Side-chain swaps in a nanobody directed at RaiA

The target is the ribosome-associated translation inhibitor RaiA from Catellatospora.

Target sequence: MTSPVLADHPVQVRTYGRVPAELISYAARKVEVVLRHAPAPVLLVRIKLSHDRGAAPSEACVRVDVDVNGADVHVRAAAPTLIEAVDLMQRRLRARVQRVHRR

Starting nanobody, numbered sequentially along the chain: QVQLVESGGGPVEAGGSLRLSCAASGRTSSSINLAWFRQAPGKEREFLSVLRWSSGLTSIADSVKGRFTMSRDPAKITVYLQMNGLKPEDTAVYYCAAVGLPGGILVLNEDGYSDWGQGTQVTVSS

Folding the sequences together gives this model.
Amino acid sequence: MTSPVLADHPVQVRTYGRVPAELISYAARKVEVVLRHAPAPVLLVRIKLSHDRGAAPSEACVRVDVDVNGADVHVRAAAPTLIEAVDLMQRRLRARVQRVHRR
Amino acid sequence: QVQLVESGGGPVEAGGSLRLSCAASGRTSSSINLAWFRQAPGKEREFLSVLRWSSGLTSIADSVKGRFTMSRDPAKITVYLQMNGLKPEDTAVYYCAAVGLPGGILVLNEDGYSDWGQGTQVTVSS
């Protein structure tokens, strides 16, 4: 059905601060679960992960930008840990993606 | 841990071409991203390109798109950076980097990479 090159760079990730690979994959998986049910083709996914351990208290942030057939969806979430921030981001992304459709 | 060895750097005249190689060994897997970065004197390290080993999926920075291409040797875990139309501003130490990730994820900046080579110098004379 789909070819290996169907989606050029389907999930592009940038990190700020050291972020373990397993947390990068966790974030990508949580986003993909939402986008599997997007109401229109997804053309681009960008994820930005940061964890400022120097802040008191420490703060993790996730930003996600998605192009759903020309409509931009932007989600941000912050929490004390990356796992918590990603889970919050997923809930917010789901809500916003469901609102992105004609009429 | 993945060991990375870059080679193929050296002096080259403006307008010329070079092909850099990066051989990976150690705890490798089909799930690795292999990337090229460069660092010019006094500048921050700059992302150039990434290849996901399992699929051959690549991304290349806009600043070098059309001049640089990334490829792989399917017989061994080795990636190449073909650099054409070289300019004096391409003078830098070129680094190979690796990180293991599942799926179709591409990491586009240095903070996401865990293993690094020692670098190979490219010097472009005018």
């Amino acid at each position: 059905m789909t070819s290996p090159v169907l989606a050029d760079h389907p999930v592009q990730v940038r990190t700020y601060g050291r972020v373990p690979a397993e947390l990068i994959s966790y974030a990508a998986r949580k986003v993909e679960v939402v986008l599997r049910h997007a109401p229109a083709p997804v053309l681009l996914v960008r994820i930005k992960l940061s964890h400022d351990r120097g802040a008191a208290p420490s703060e993790a942030c996730v930003r996600v930008d998605v192009d759903v057939n020309g409509a931009d969806v932007h989600v941000r979430a912050a929490a004390p840990t990356l796992i918590e921030a990603v889970d919050l981001m997923q809930r917010r992304l789901r809500a916003r993606v469901q609102r992105v459709h004609r009429r | 841990q993945v060991q990375l060895v870059e080679s193929g750097g050296g002096p080259v005249e403006a307008g010329g071409s070079l092909r850099l190689s990066c051989a990976a060994s150690g705890r490798t897997s089909s799930s690795i991203n292999l990337a090229w970065f460069r660092q010019a004197p006094g500048k921050e390290r700059e992302f150039l390109s990434v290849l996901r080993w399992s699929s051959g999926l690549t991304s290349i920075a806009d600043s070098v798109k059309g001049r640089f291409t990334m490829s792989r040797d399917p017989a061994k875990i080795t990636v190449y950076l073909q650099m054409n139309g070289l300019k004096p501003e391409d003078t830098a130490v070129y680094y190979c980097a690796a990180v293991g990730l599942p799926g179709g994820i591409l990491v586009l900046n240095e903070d996401g990479y865990s293993d690094w080579g020692q670098g190979t110098q490219v010097t472009v004379s005018s």

All structures and binding outcomes described here are computed, not measured.

In trial 1, the predicted effect of P102T on binding is strongly favorable. The binder's CDR3 proline rests against S25 in a target helix, whereas threonine hydrogen-bonds to that serine through both backbone and side chain. Its hydroxyl and backbone NH, which proline lacks, probably explain the gain. This design becomes the template, the basis for further swaps.

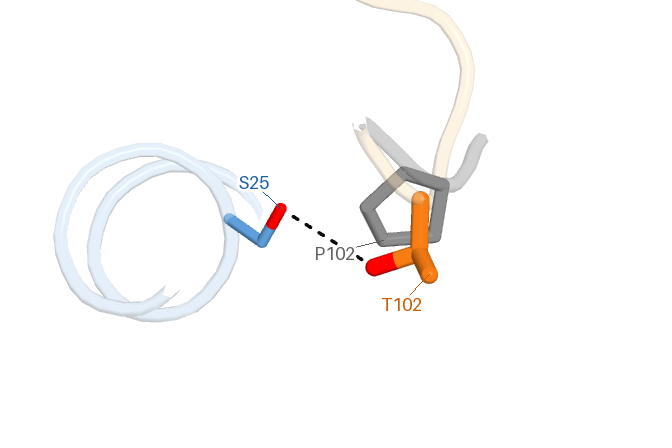
P102T beside target S25, with the old side chain gray, the new one orange and target residues blue. The close-ups each come from a single predicted structure, whose polar contacts are dashed; only those that persist from model to model count as bonds in the text.

Following S59V+I105V+L108F in trial 2, the target is expected to be bound less well than by the template. In CDR3, I105 touches target V13, I24 and A28, but the shorter valine reaches only V13. F108 keeps leucine's contacts, while CDR2 position 59 loses a marginal one with target Q12. Reduced hydrophobic packing at 105 is a plausible cause, though untested alone.

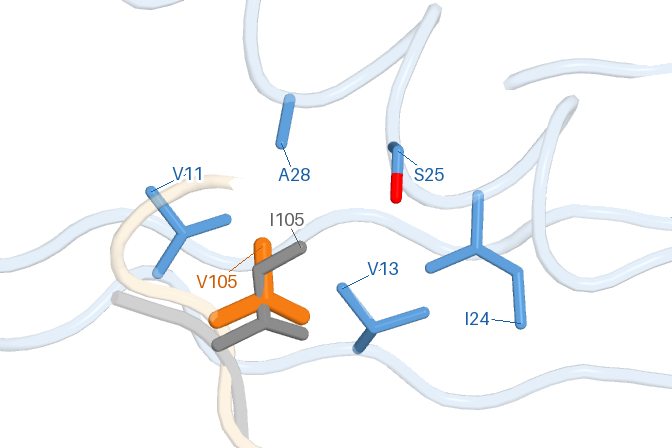
I105V with target V11, V13, I24, S25 and A28.

When S59R+L106V+D111S is introduced in trial 3, predicted binding is greatly weakened, and no reliable complex emerges. In the template, CDR3 L106 lies against target P10 and pairs its backbone with V11 and V13, while D111 hydrogen-bonds to the target's G17 backbone. Shortening both could loosen the loop, but the bulky arginine at 59 may also contribute.

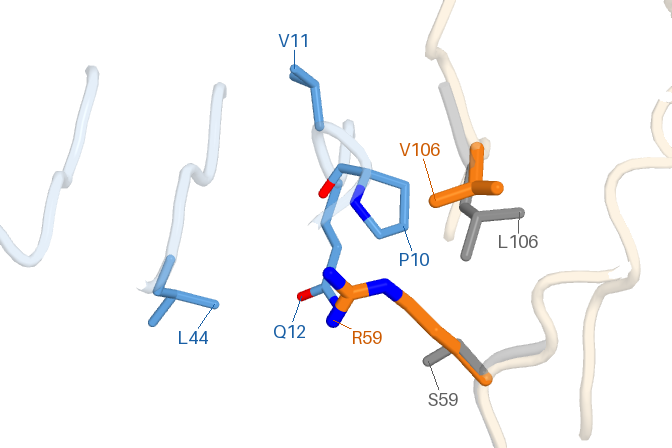
L106V and S59R, laid onto the template's pose, with target P10, V11, Q12 and L44.

When L57A+L101E+G104S is applied in trial 4, contact with the target should weaken sharply, and the binder's placement becomes uncertain. The template's L57, in CDR2, meets target P10. In CDR3, L101 covers target A21 and I24, and G104 forms a backbone hydrogen bond with V11. Trimming one leucine and putting a charge at the other may undermine nonpolar packing.

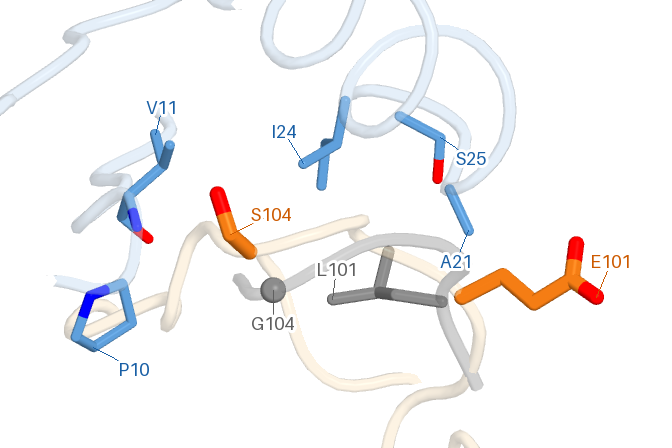
G104S and L101E, laid onto the template's pose, with target P10, V11, A21, I24 and S25.

Trial 5, L108D, merits attention because it severely impairs predicted binding by itself, leaving no dependable binding mode. The binder's CDR3 leucine lies against target Q12 and R14, with its backbone bonded to V13. Aspartate might seem a natural partner for arginine, but this site apparently favors nonpolar contact along those long side chains.

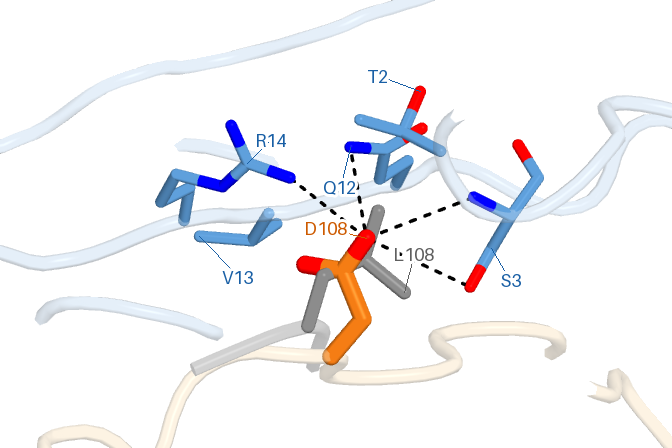
L108D with target T2, S3, Q12, V13 and R14.

In trial 6, the computed effect of S59I+L108I is highly detrimental, and the complex cannot be placed with confidence. Isoleucine is as hydrophobic as the binder's L108 but branches nearer the backbone, which may fit poorly over target Q12 and R14. The swap at 59, also beside Q12, could equally be responsible.

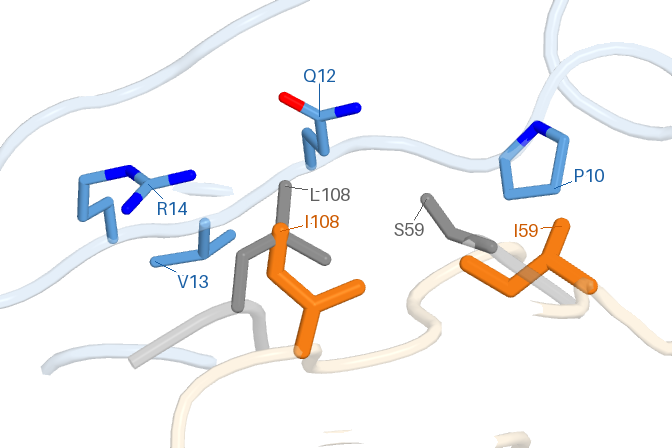
L108I and S59I with target P10, Q12, V13 and R14.

Following T102N+V107Y in trial 7, the target is predicted to be bound far less well, with no settled arrangement. Asparagine changes the reach and geometry of the binder side chain that bonds to target S25. Tyrosine puts a large ring where CDR3 V107 only grazes target V13, and may crowd the interface.

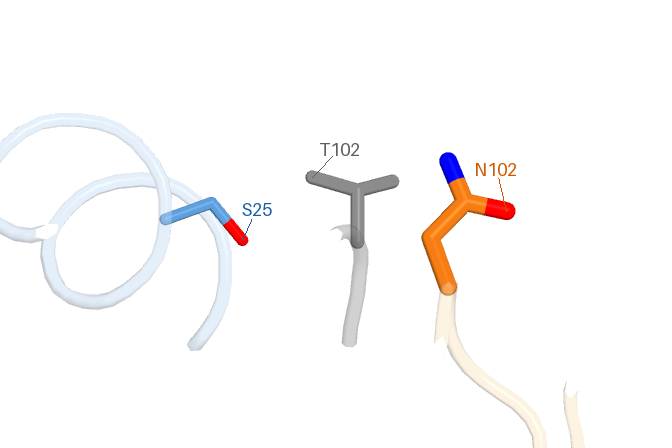
T102N with target S25.

When L106F+L108D+Y113V is introduced in trial 8, modelled binding falls steeply and no trustworthy structure results. L108D already does this alone, so little can be learned about phenylalanine against target P10, or about CDR3 position 113, where the template makes no lasting contact.

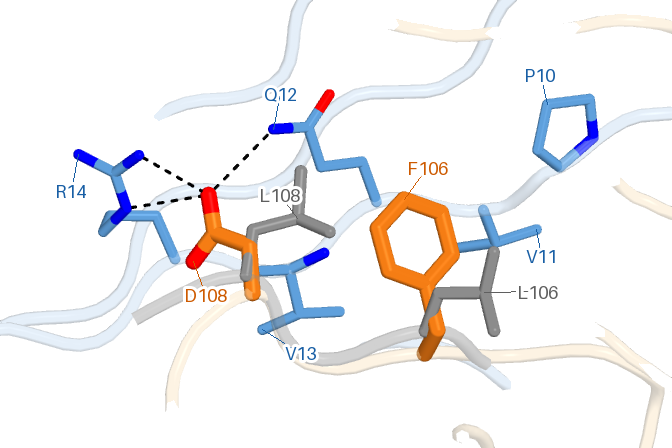
L106F and L108D with target P10, V11, Q12, V13 and R14.

When L101I+L108Y+D111Q is applied in trial 9, the interaction should weaken greatly, and the binder finds no convincing position. The swaps disturb separate sites: the binder's L101 on the target helix, L108 over Q12 and R14, and D111 beside T15 and G17. Altered shape or length could matter at any of them.

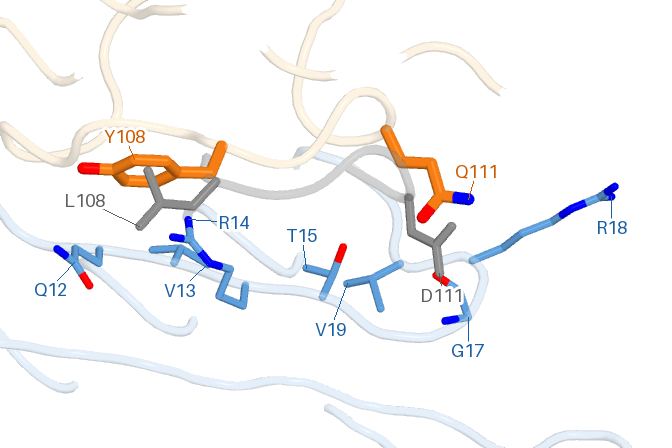
L108Y and D111Q with target Q12, V13, R14, T15, G17, R18 and V19.

Trial 10, R52N+L101V, merits attention because it greatly improves predicted binding. The binder's V101 keeps target I24 but gives up A21, and V107 now also rests against I24. CDR2 position 52 makes no persistent contact before or after. The smaller valine may let CDR3 settle against the helix, although an indirect effect of removing arginine is also possible. Both swaps enter the template.

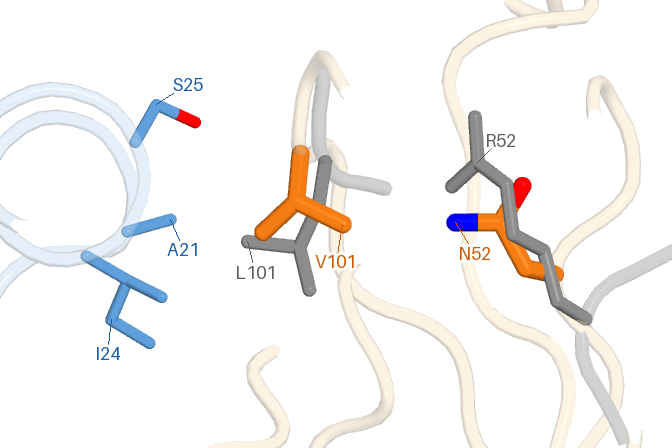
L101V and R52N with target A21, I24 and S25.

In trial 11, the predicted effect of T102I+I105E+L106D is strongly detrimental, with no reliable complex. The binder loses its hydroxyl near target S25 and gains carboxylates where I105 meets V13, I24 and A28 and where L106 meets P10. Burying charges against these nonpolar residues is probably costly.

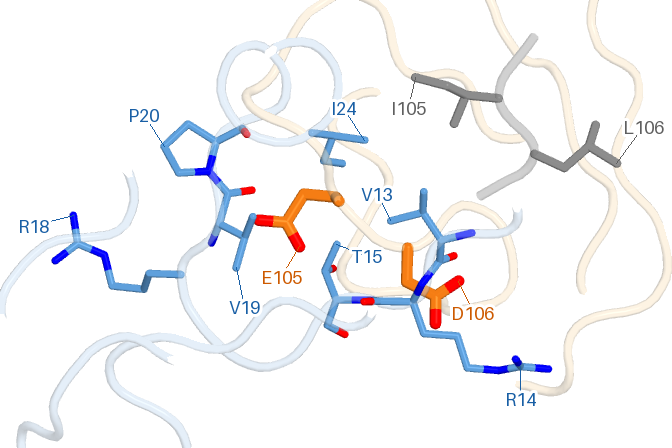
I105E and L106D, laid onto the template's pose, with target V13, R14, T15, R18, V19, P20 and I24.

Following L57I+V101S+V107F in trial 12, the target should be bound much less well, and the docking becomes uncertain. Both template valines contact target I24, so making one polar and the other bulky may spoil a close fit. The binder's contact with P10 through position 57 could also be affected.

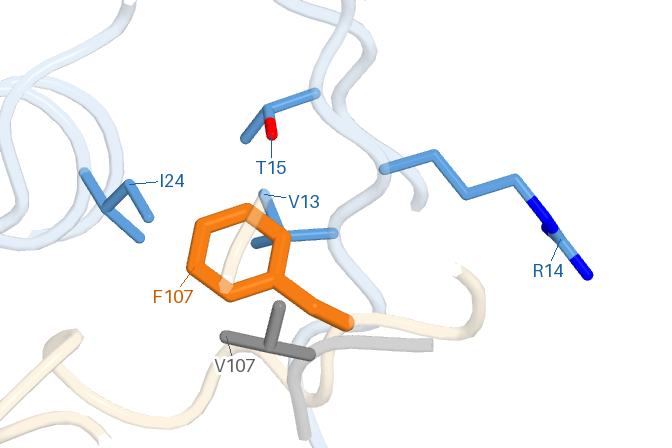
V107F, laid onto the template's pose, with target V13, R14, T15 and I24.

When L57V+L108W is introduced in trial 13, computed binding is greatly weakened. Yet the binder's V57 still touches target P10, and W108 retains the contacts with Q12 and R14 and the backbone bond to V13. The contacts do not explain the loss.

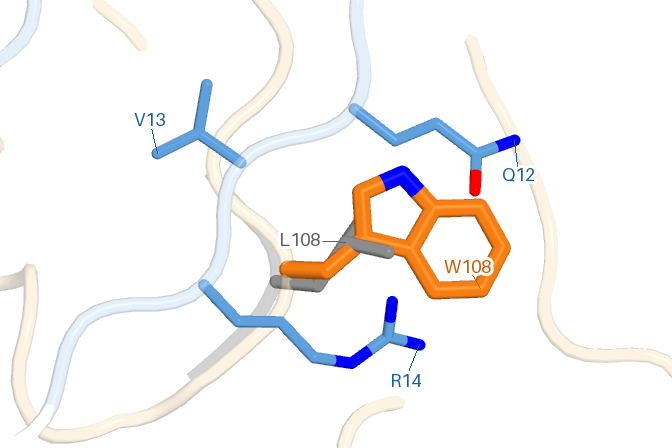
L108W with target Q12, V13 and R14.

When L106M+N109H is applied in trial 14, binding should weaken sharply. The binder's M106 preserves leucine's contacts, and CDR3 H109 keeps target R14 and the hydrogen bond to the T15 backbone while adding Y16. Binder T102 also gains packing against S25, and D111 against Y16 and G17. Added contacts evidently need not mean a better design, and the cause is unclear.

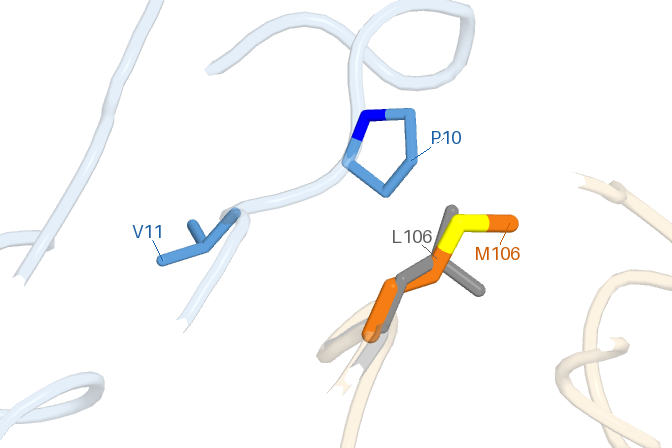
L106M with target P10 and V11.

Trial 15, L57K+L106Y, merits attention because it leaves predicted binding about the same. The binder's K57 leaves target P10 and only brushes D8, while Y106 maintains the P10 contact and backbone pairing with V11 and V13. A ring thus appears to fit at 106, though the swaps could offset each other. The template is unchanged.

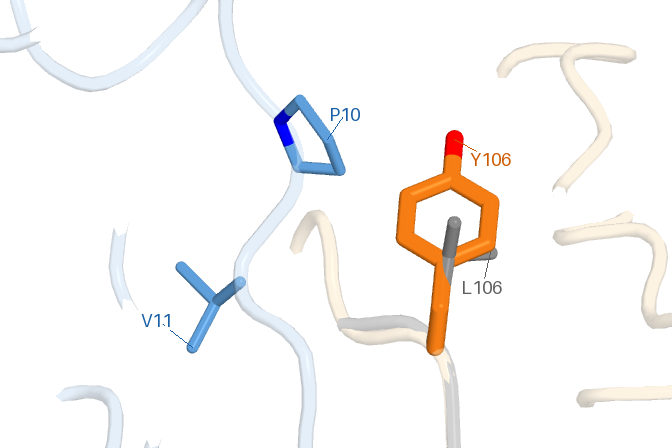
L106Y with target P10 and V11.

In trial 16, the predicted effect of G104N+L106W+D111N is favorable. The binder's N104 keeps glycine's backbone bond to target V11, adds hydrogen bonds to the L6 and A7 backbone, and touches P10. W106 preserves leucine's contacts. Where D111 only skimmed the target, N111 bonds to the T15 side chain and the T15 and G17 backbone, and lies against T15 and Y16. Binder L57 also gains target D8. Unlike aspartate, asparagine can donate hydrogen bonds, which may suit these exposed backbone groups, but no swap is isolated. All three are kept.

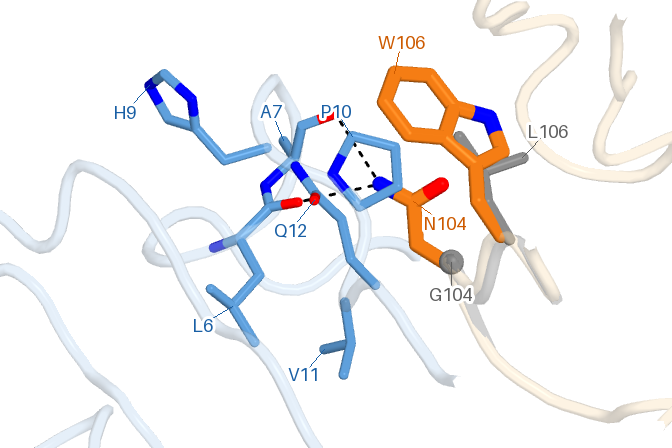
L106W and G104N with target L6, A7, H9, P10, V11 and Q12.

The best design overall carries R52N+L101V+P102T+G104N+L106W+D111N. It has a confidently modelled interface and is predicted to bind far better than the starting nanobody.

Final sequence: QVQLVESGGGPVEAGGSLRLSCAASGRTSSSINLAWFRQAPGKEREFLSVLNWSSGLTSIADSVKGRFTMSRDPAKITVYLQMNGLKPEDTAVYYCAAVGVTGNIWVLNENGYSDWGQGTQVTVSS

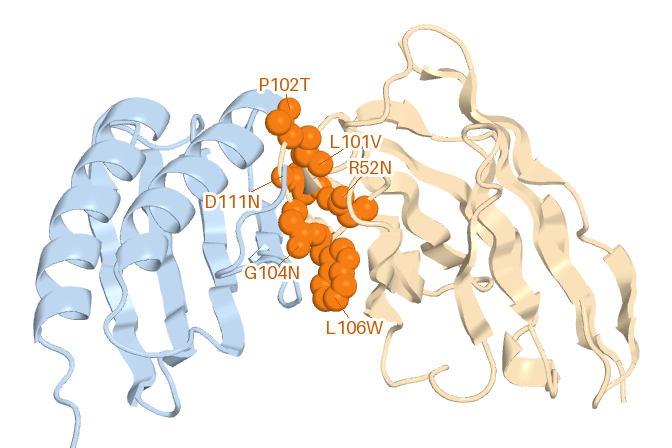
The final complex, with the target pale blue, the binder pale orange and side chains that differ from the start as orange spheres.

The predictions favor a CDR3 that pairs with the target's V11–Y16 strand, through backbone bonds from binder positions 104, 106 and 108, while covering the adjacent helix. On the helix side, they favor aliphatic residues around target I24 (binder V101, I105 and V107), with I105 long enough to span V13 to A28, and threonine at 102 beside S25. Along the strand, they favor leucine at 108 over Q12 and R14, and accept leucine, tyrosine or tryptophan at 106 against P10, which binder L57 also covers. Asparagines at 104, 109 and 111 suit the target backbone at L6, A7, T15 and G17.

The clearest swap to avoid is aspartate at binder position 108, and every other replacement tried there also belongs to a poorer design. The predictions also discourage charged or polar residues at 101 and 105, a shorter side chain at 105, aromatic rings at 107 and larger residues at 59, although these warnings rest on combined swaps.